The target is a bacterial protein with an ArsR-type helix-turn-helix domain, and the sequence used here may cover only that domain. The site is a mostly helical surface near the end of the chain, where aromatic and polar side chains lie side by side.

Target sequence: MKTPKQLERYFKGAANHHRIAILSLVERQNGATVEKIAAVLGANFKTISQHTKVLVQAGLLNKSYRGRQVHHSLSPYGQSFIRFMKTF

The binder is a nanobody of 122 residues, which starts as: QVQLVESGGGVVQAGGSLRLSCAASGSDSFIIFMAWYRQAPGNVRRLVAAIFVPFGLTNYEDSVRGRFTISRDNAENTVSLQMNSLKPEDTAIYYCNVDSVSDSGKGTRLSWGQGTQVTVSS

Predicted starting complex, target first:
């Protein structure tokens, strides 16, 4: 599979390499929090928080709450989007 | 369950055109990813073209870029592959592949068609 940066140009401005990397990580680590995602990707918490909000709003991620923590999983649309990304 | 019906295959001379169609029938819910794969004798099944329906995003294998066009008919729950400027190396069994929302609504279900033969003669 191409890297998130390589795939970014195929999204034609709607995507961001952080958003692609987030979806790939959540596929591998279902239930990831913003803290976990930020740590693994070496990115700022606020940046990841904003991208996860966009992905939830786009219908690619789902949120679930465990106490004060927000856990992320791929929606069916997110699962199919990752499958499409793997065709590159 | 989704039943996939491929059509449009056949024999054509090099330089010709064919249009493949894949129609989804059955009681399954929304289709969100559709693709065509092909398999030549002695080879693995390889991607030809894919579409992610919600965003209208497409991808093509390099050897077919500019010659093949994947498209979706929302009203017919059908995806098509227009194949122009066909070459003998395009000869293969072409398979439709569909990802739909599962009956539970929590995951996806991947379905394959039975395949349709495309033969390009010189």
């Amino acid at each position: 599979m191409k890297t998130p940066k390589q795939l970014e140009r195929y999204f034609k401005g709607a995507a961001n390499h952080h958003r692609i990397a987030i979806l790939s990580l959540v596929e591998r680590q279902n239930g990831a929090t913003v803290e976990k995602i930020a740590a693994v990707l070496g990115a700022n918490f606020k940046t990841i928080s904003q991208h996860t909000k966009v992905l939830v709003q786009a219908g690619l991620l789902n949120k679930s709450y465990r106490g004060r923590q927000v856990h992320h999983s791929l929606s069916p649309y997110g699962q199919s989007f990752i499958r499409f990304m793997k065709t590159f | 369950q989704v039943q996939l019906v491929e059509s449009g295959g056949g024999v054509v001379q090099a330089g010709g055109s064919l249009r493949l169609s894949c129609a989804a029938s059955g009681s399954d819910s929304f289709i969100i990813f559709m693709a065509w794969y092909r398999q030549a004798p002695g080879n693995v099944r390889r991607l030809v073209a894919a579409i992610f329906v919600p965003f209208g995003l497409t991808n093509y294998e390099d050897s077919v870029r500019g010659r093949f066009t994947i498209s979706r008919d929302n009203a017919e729950n059908t995806v098509s592959l227009q194949m122009n400027s066909l070459k003998p190396e395009d000869t293969a069994i072409y398979y439709c592949n569909v990802d739909s929302v599962s009956d539970s609504g929590k995951g996806t279900r991947l379905s394959w068609g039975q395949g349709t033969q495309v033969t390009v003669s010189s």

Every structure and outcome here comes from computation, with nothing measured at the bench. Residues are numbered sequentially along each chain, not by an antibody scheme.

At the outset, the binder's CDR2 loop covers target F81, F84 and their hydrophobic neighbours, CDR1 spans target P76 to T87, and CDR3 meets target P76, Q79, S80 and R83. All mutations are in the binder. Each mutant is built from, and compared with, the best design so far, called the incumbent.

What happens with N59H in CDR2 and K106I in CDR3?

Result: The ranking is about level, and the incumbent stays. Histidine preserves the asparagine's packing against target F84 and F88 and its hydrogen bond to T87, and also bonds to the T87 backbone. Binder residue 106 only grazes the target either way, so the interface changes little.

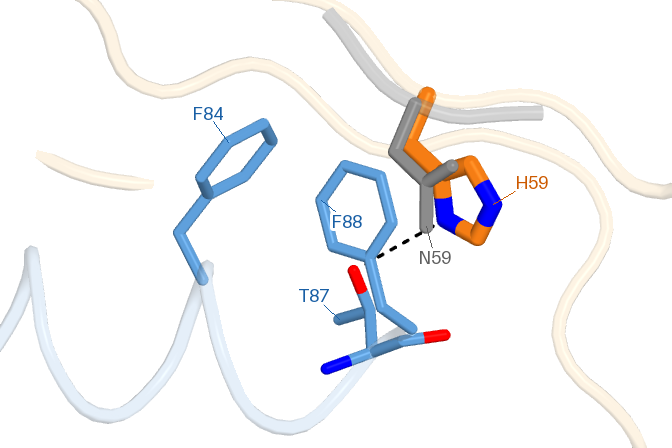
N59H beside target F84, T87 and F88, with the old side chain gray, the new one orange and target residues blue. Throughout, dashed lines are the polar contacts of just the one model drawn; a bond that most other predictions lack is treated as absent in the text.

How does CDR2 respond to A50G together with L57Y?

Result: The mutant ranks far worse, and no reliable complex is predicted. In the incumbent, A50 rests against target F84 and T87, and binder L57 against target F11 and F84. Glycine removes a packing methyl group while tyrosine adds bulk, and either could spoil the fit.

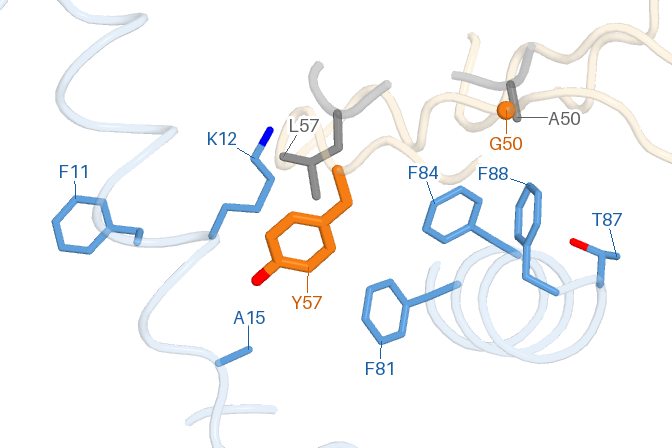
L57Y and A50G near target F11, F81, F84 and T87.

What about I32K and F33W, neighbours in CDR1?

Result: A large predicted loss follows, with no dependable placement of the binder. Its I32 normally lies against target P76, Y77 and S80, and its F33 against target R83, F84 and T87. Burying a lysine's charge or fitting in a larger ring may be the cost.

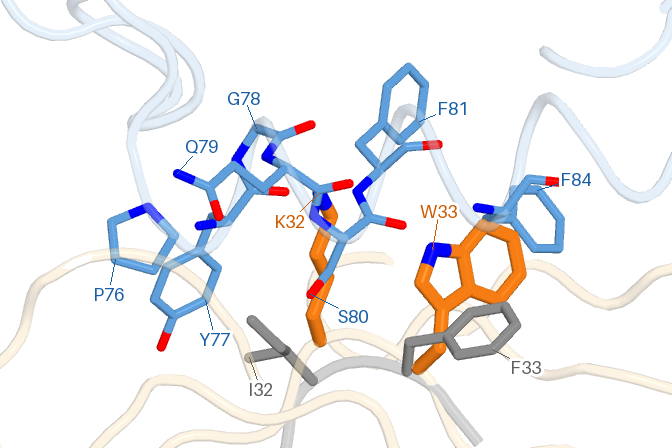
I32K and F33W on the incumbent's pose, with target P76, Y77, S80 and F84.

What if two CDR2 phenylalanines change, through F52Y and F55W?

Result: This mutant ranks better and becomes the incumbent. Binder Y52 still packs against target S80, F81 and F84, and adds a hydrogen bond to the backbone of target Y77, presumably through its hydroxyl. Binder W55 keeps target L60 and F81 and reaches F11 too, although that contact does not persist in later models. Both mutations preserve aromatic packing, and either may carry the gain.

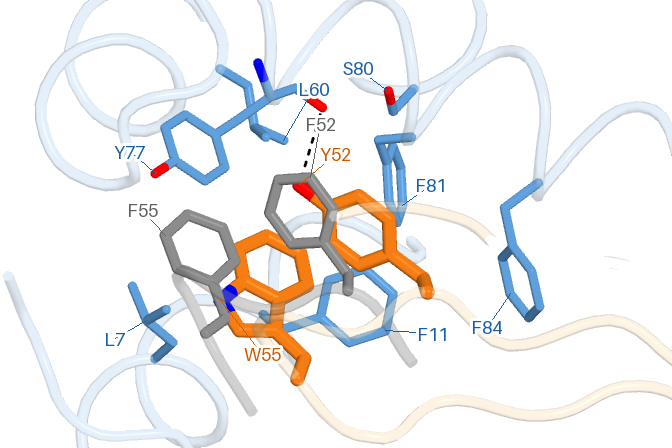
F52Y and F55W among target F11, L60, Y77, F81 and F84.

Where do I32F in CDR1 and G107R in CDR3 take the design?

Result: It ranks worse, and neither mutation is kept. Phenylalanine meets the same target residues as isoleucine. Arginine, replacing a glycine that hardly reaches the target, packs against and hydrogen-bonds to target Q79, but binder T108 loses its bond to that glutamine and its packing against target P76. A new contact can come at the expense of existing ones.

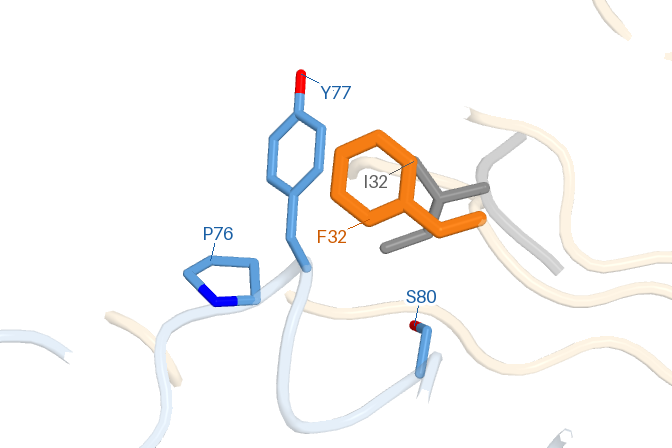
I32F beside target P76, Y77 and S80.

How do T58K and N59L, side by side in CDR2, fare?

Result: They rank far worse, leaving the binding arrangement uncertain. Binder T58 only brushes target F84, whereas binder N59 hydrogen-bonds to both the side chain and backbone of target T87 in this incumbent. Leucine's side chain cannot make those bonds, a plausible cause, though the lysine may contribute.

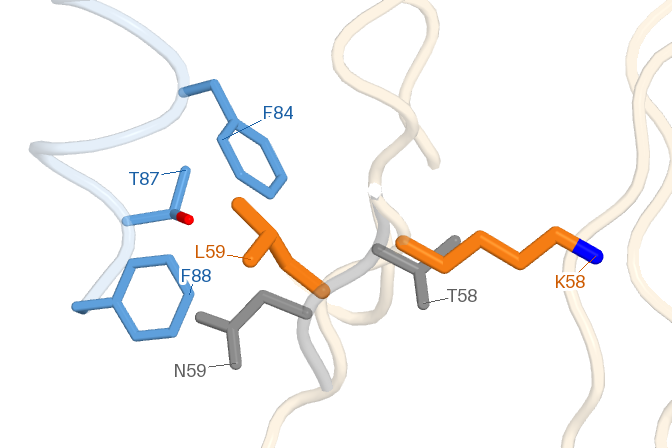
N59L and T58K on the incumbent's pose, near target F84, T87 and F88.

What comes of pairing F33W in CDR1 with G107R in CDR3?

Result: The predicted loss is large, and no trustworthy complex emerges. Both mutants containing F33W behave this way, while G107R beside I32F still gives a defined interface. This suggests that tryptophan fits poorly where phenylalanine meets target R83, F84 and T87.

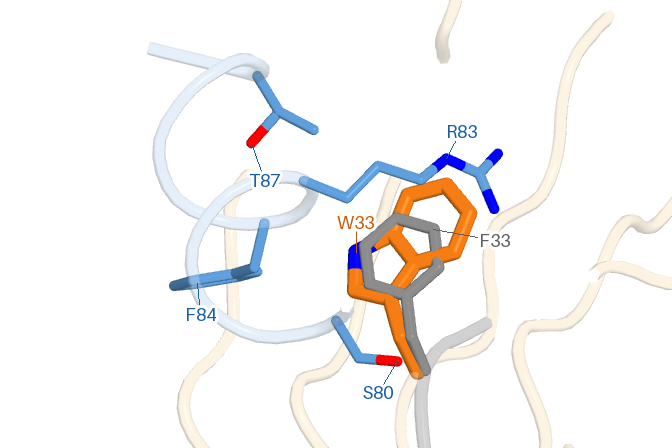
F33W overlaid on the incumbent's pose, with target S80, R83, F84 and T87.

And A50L in CDR2, combined with G107D in CDR3?

Result: The mutant ranks far worse and cannot be placed with confidence. With glycine and leucine both appearing in heavy losses at binder position 50, the space against target F84 and T87 may be sized for alanine. Neither is tested alone, however, and here aspartate also puts a charge near target P76.

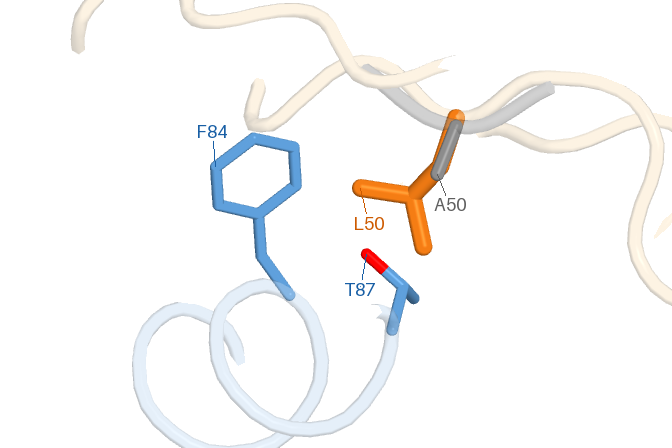
A50L on the incumbent's pose, facing target F84 and T87.

What do two leucines do, I32L in CDR1 and V101L in CDR3?

Result: They bring a predicted gain, and both join the incumbent. Binder residue 32 still touches target P76, Y77 and S80, and binder residue 101 still touches target P76. Elsewhere, target R83 regains packing from binder L110 and loses a hydrogen bond from binder N97. Leucine branches farther from the backbone and may fit the proline more snugly, but the contacts do not settle the cause.

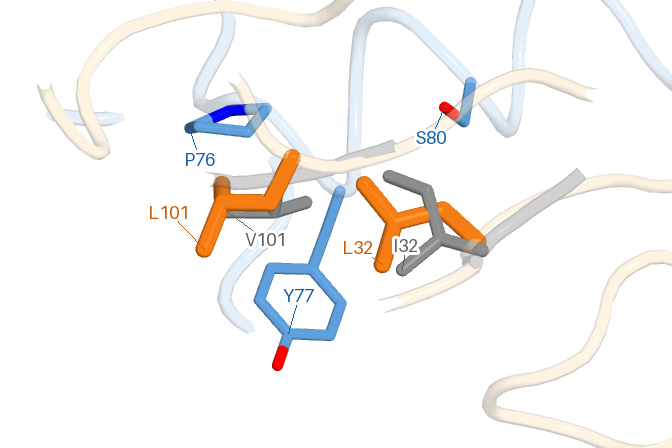
I32L and V101L around target P76, Y77 and S80.

How does the design take P54V and N59T, both in CDR2?

Result: It ranks far worse, with no credible model of the complex. Binder P54 leans on target Y77 and may also hold the loop's shape. Threonine is polar but shorter than asparagine, so it may fail to reach target T87.

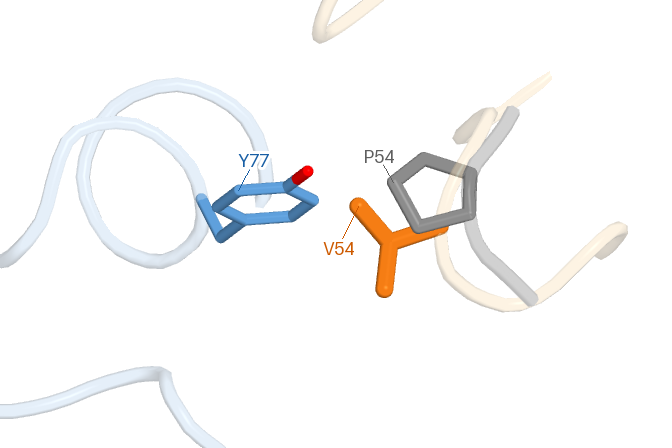
P54V superimposed on the incumbent's pose, beside target Y77.

What follows from two arginines, F30R in CDR1 and W55R in CDR2?

Result: The outcome is a large predicted loss, and the binder's position becomes uncertain. The incumbent's F30 packs against target Y77, and its W55 against target L60 and F81. Both rings give way to charged side chains, and this mutant alone cannot tell us which matters more.

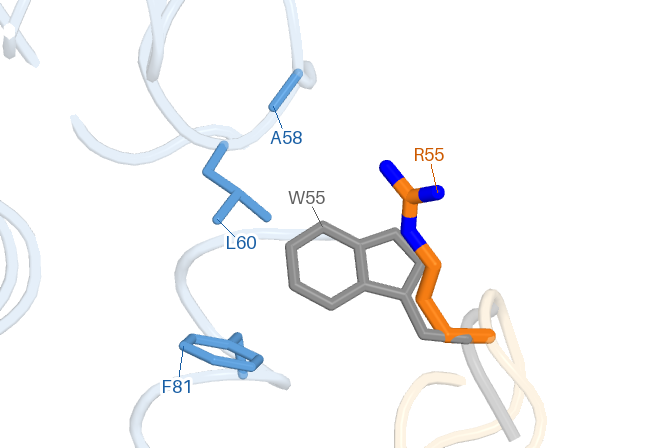
W55R on the incumbent's pose, near target A58, L60 and F81.

Where does N59K in CDR2 with L110V in CDR3 land?

Result: It ranks worse than the incumbent. Lysine keeps the packing against target F84 and F88 and bonds to the backbone of F84, M85 and T87, but gives up the bond to T87's side chain. The shorter valine scarcely reaches target R83. Binder L47, E61 and N97 gain contacts while binder A50 loses target T87, so added contacts evidently do not guarantee a better rank.

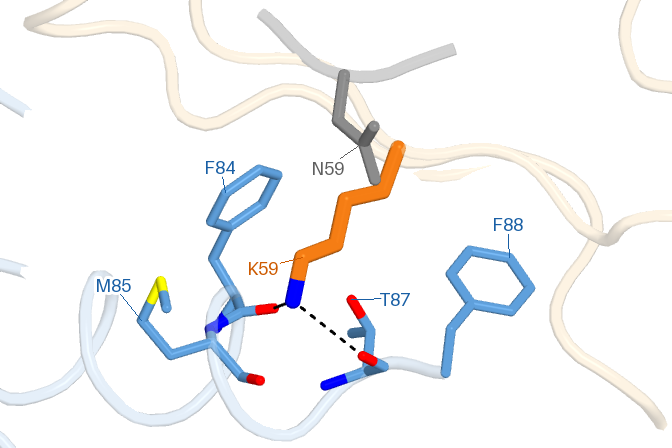
N59K with target F84, M85, T87 and F88.

What is the effect of F33M in CDR1 plus G105W in CDR3?

Result: The pair ranks far worse and yields no reliable complex. Methionine removes the flat ring lying against target R83, F84 and T87. Tryptophan replaces a glycine that only skims target P76, and could crowd that edge or distort the loop. Either explanation remains open.

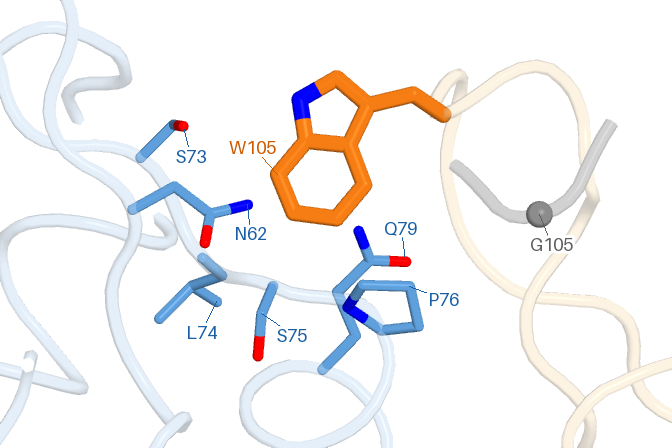
G105W on the incumbent's pose, near target N62, S73, P76 and Q79.

How about L57S in CDR2 and L110P in CDR3?

Result: A large predicted loss comes with no settled docking position. Serine withdraws a hydrophobic side chain from target F11 and F84. Proline replaces the leucine against target R83 and constrains the backbone, so two parts of the interface may suffer at once.

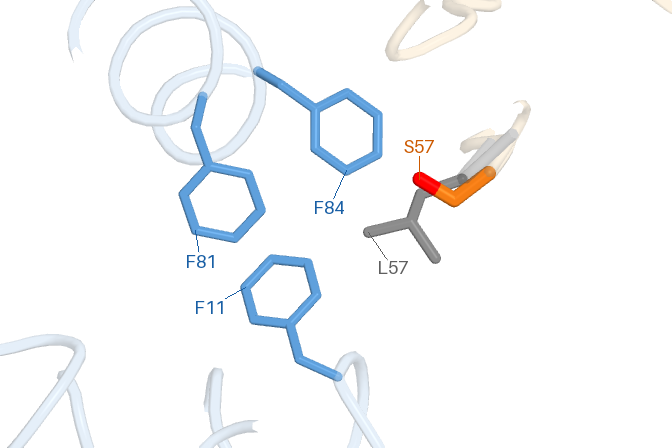
L57S overlaid on the incumbent's pose, with target F11, F81 and F84.

What if W55R in CDR2 comes with G105S in CDR3?

Result: This ranks far worse, again without a convincing complex. W55R now accompanies a large loss with two different partners. The likeliest reading is that hydrophobic L60 and F81 on the target favor an aromatic ring over a charge, although losing the glycine could matter too.

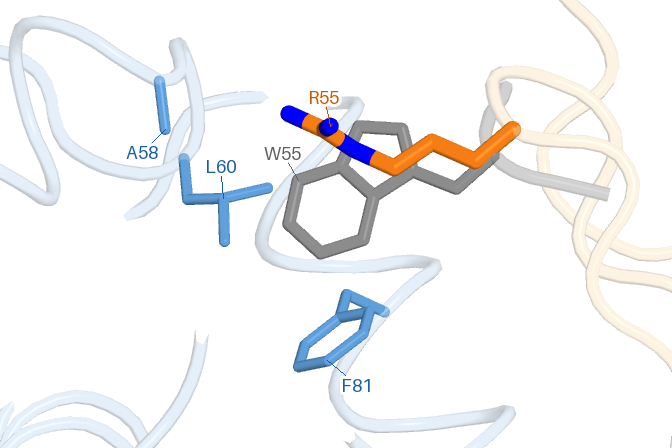
W55R placed on the incumbent's pose, beside target A58, L60 and F81.

How do N59Y in CDR2 and G107D in CDR3 compare with the incumbent?

Result: They give a large predicted loss and no dependable binding geometry. Tyrosine may be too bulky to hydrogen-bond to target T87 as asparagine and histidine do. Yet G107D, near target P76 and Q79, also appears in an earlier large loss, so the blame cannot be assigned.

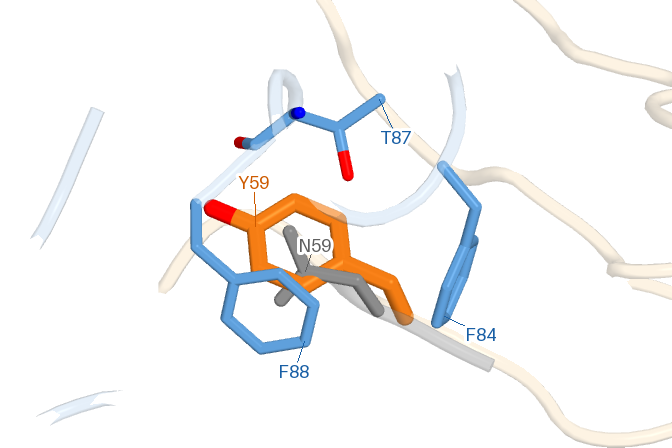
N59Y on the incumbent's pose, among target F84, T87 and F88.

What does F30R in CDR1 do alongside K106N in CDR3?

Result: The mutant ranks better and takes over as the incumbent. Arginine only grazes target Y77, where phenylalanine packs, and binder residue 106 stays at the fringe of target P76 and Q79. These contacts do not explain the gain. F30R is tolerated here, though, which points further toward W55R as the trouble in their earlier pairing.

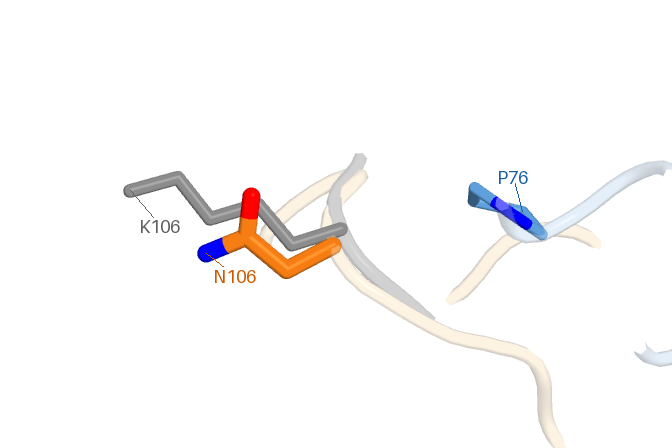
K106N near target P76.

What happens when CDR3 takes both G107R and T108V?

Result: The ranking is essentially unchanged, so the incumbent remains. Arginine, replacing the glycine near target P76 and Q79, finds no lasting contact. Valine packs against both but lacks threonine's hydrogen bonds to target Q79. New bonds from binder R30 to target Y77 and from binder N97 to target R83 may compensate.

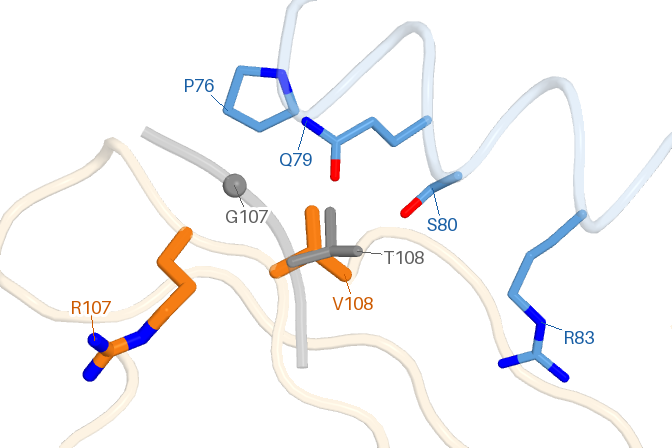
T108V and G107R with target P76, Q79, S80 and R83.

The best design overall carries F30R, I32L, F52Y, F55W, V101L and K106N. It ranks far better than the start, and its interface is predicted with confidence.

Final sequence: QVQLVESGGGVVQAGGSLRLSCAASGSDSRILFMAWYRQAPGNVRRLVAAIYVPWGLTNYEDSVRGRFTISRDNAENTVSLQMNSLKPEDTAIYYCNVDSLSDSGNGTRLSWGQGTQVTVSS

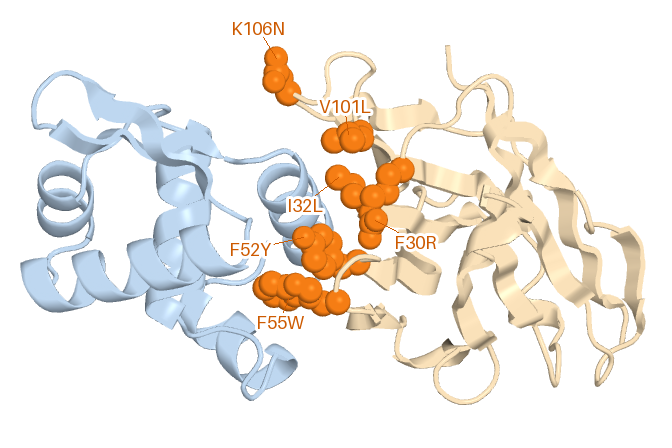
The final complex, with the target pale blue, the binder pale orange and side chains that differ from the start as orange spheres.

What, then, does this target want? The predictions favor hydrophobic cover for its L60, F81 and F84, supplied by aromatic binder residues F33, Y52 and W55, with a small A50 and an aliphatic L57 alongside. Around target P76 and Y77, they favor binder leucines at 32 and 101, with P54 retained.

Polar partners complete the modelled interface. Binder Y52 bonds to the backbone of target Y77, and binder N59 to target T87, a role histidine also seems to fill. Binder D99, never varied, bonds to target S80 and forms a salt bridge with target R83, against which binder L110 packs. The bonds from binder T108 to target Q79 appear more negotiable.

Because all mutations come in pairs, the warnings are inferences. The predictions argue against arginine at binder position 55, replacing F33, resizing A50 or L57, shortening L110, and putting a side chain at 59 that cannot keep the hydrogen bonds to target T87. At the core of this site, they favor modest changes that preserve the existing packing.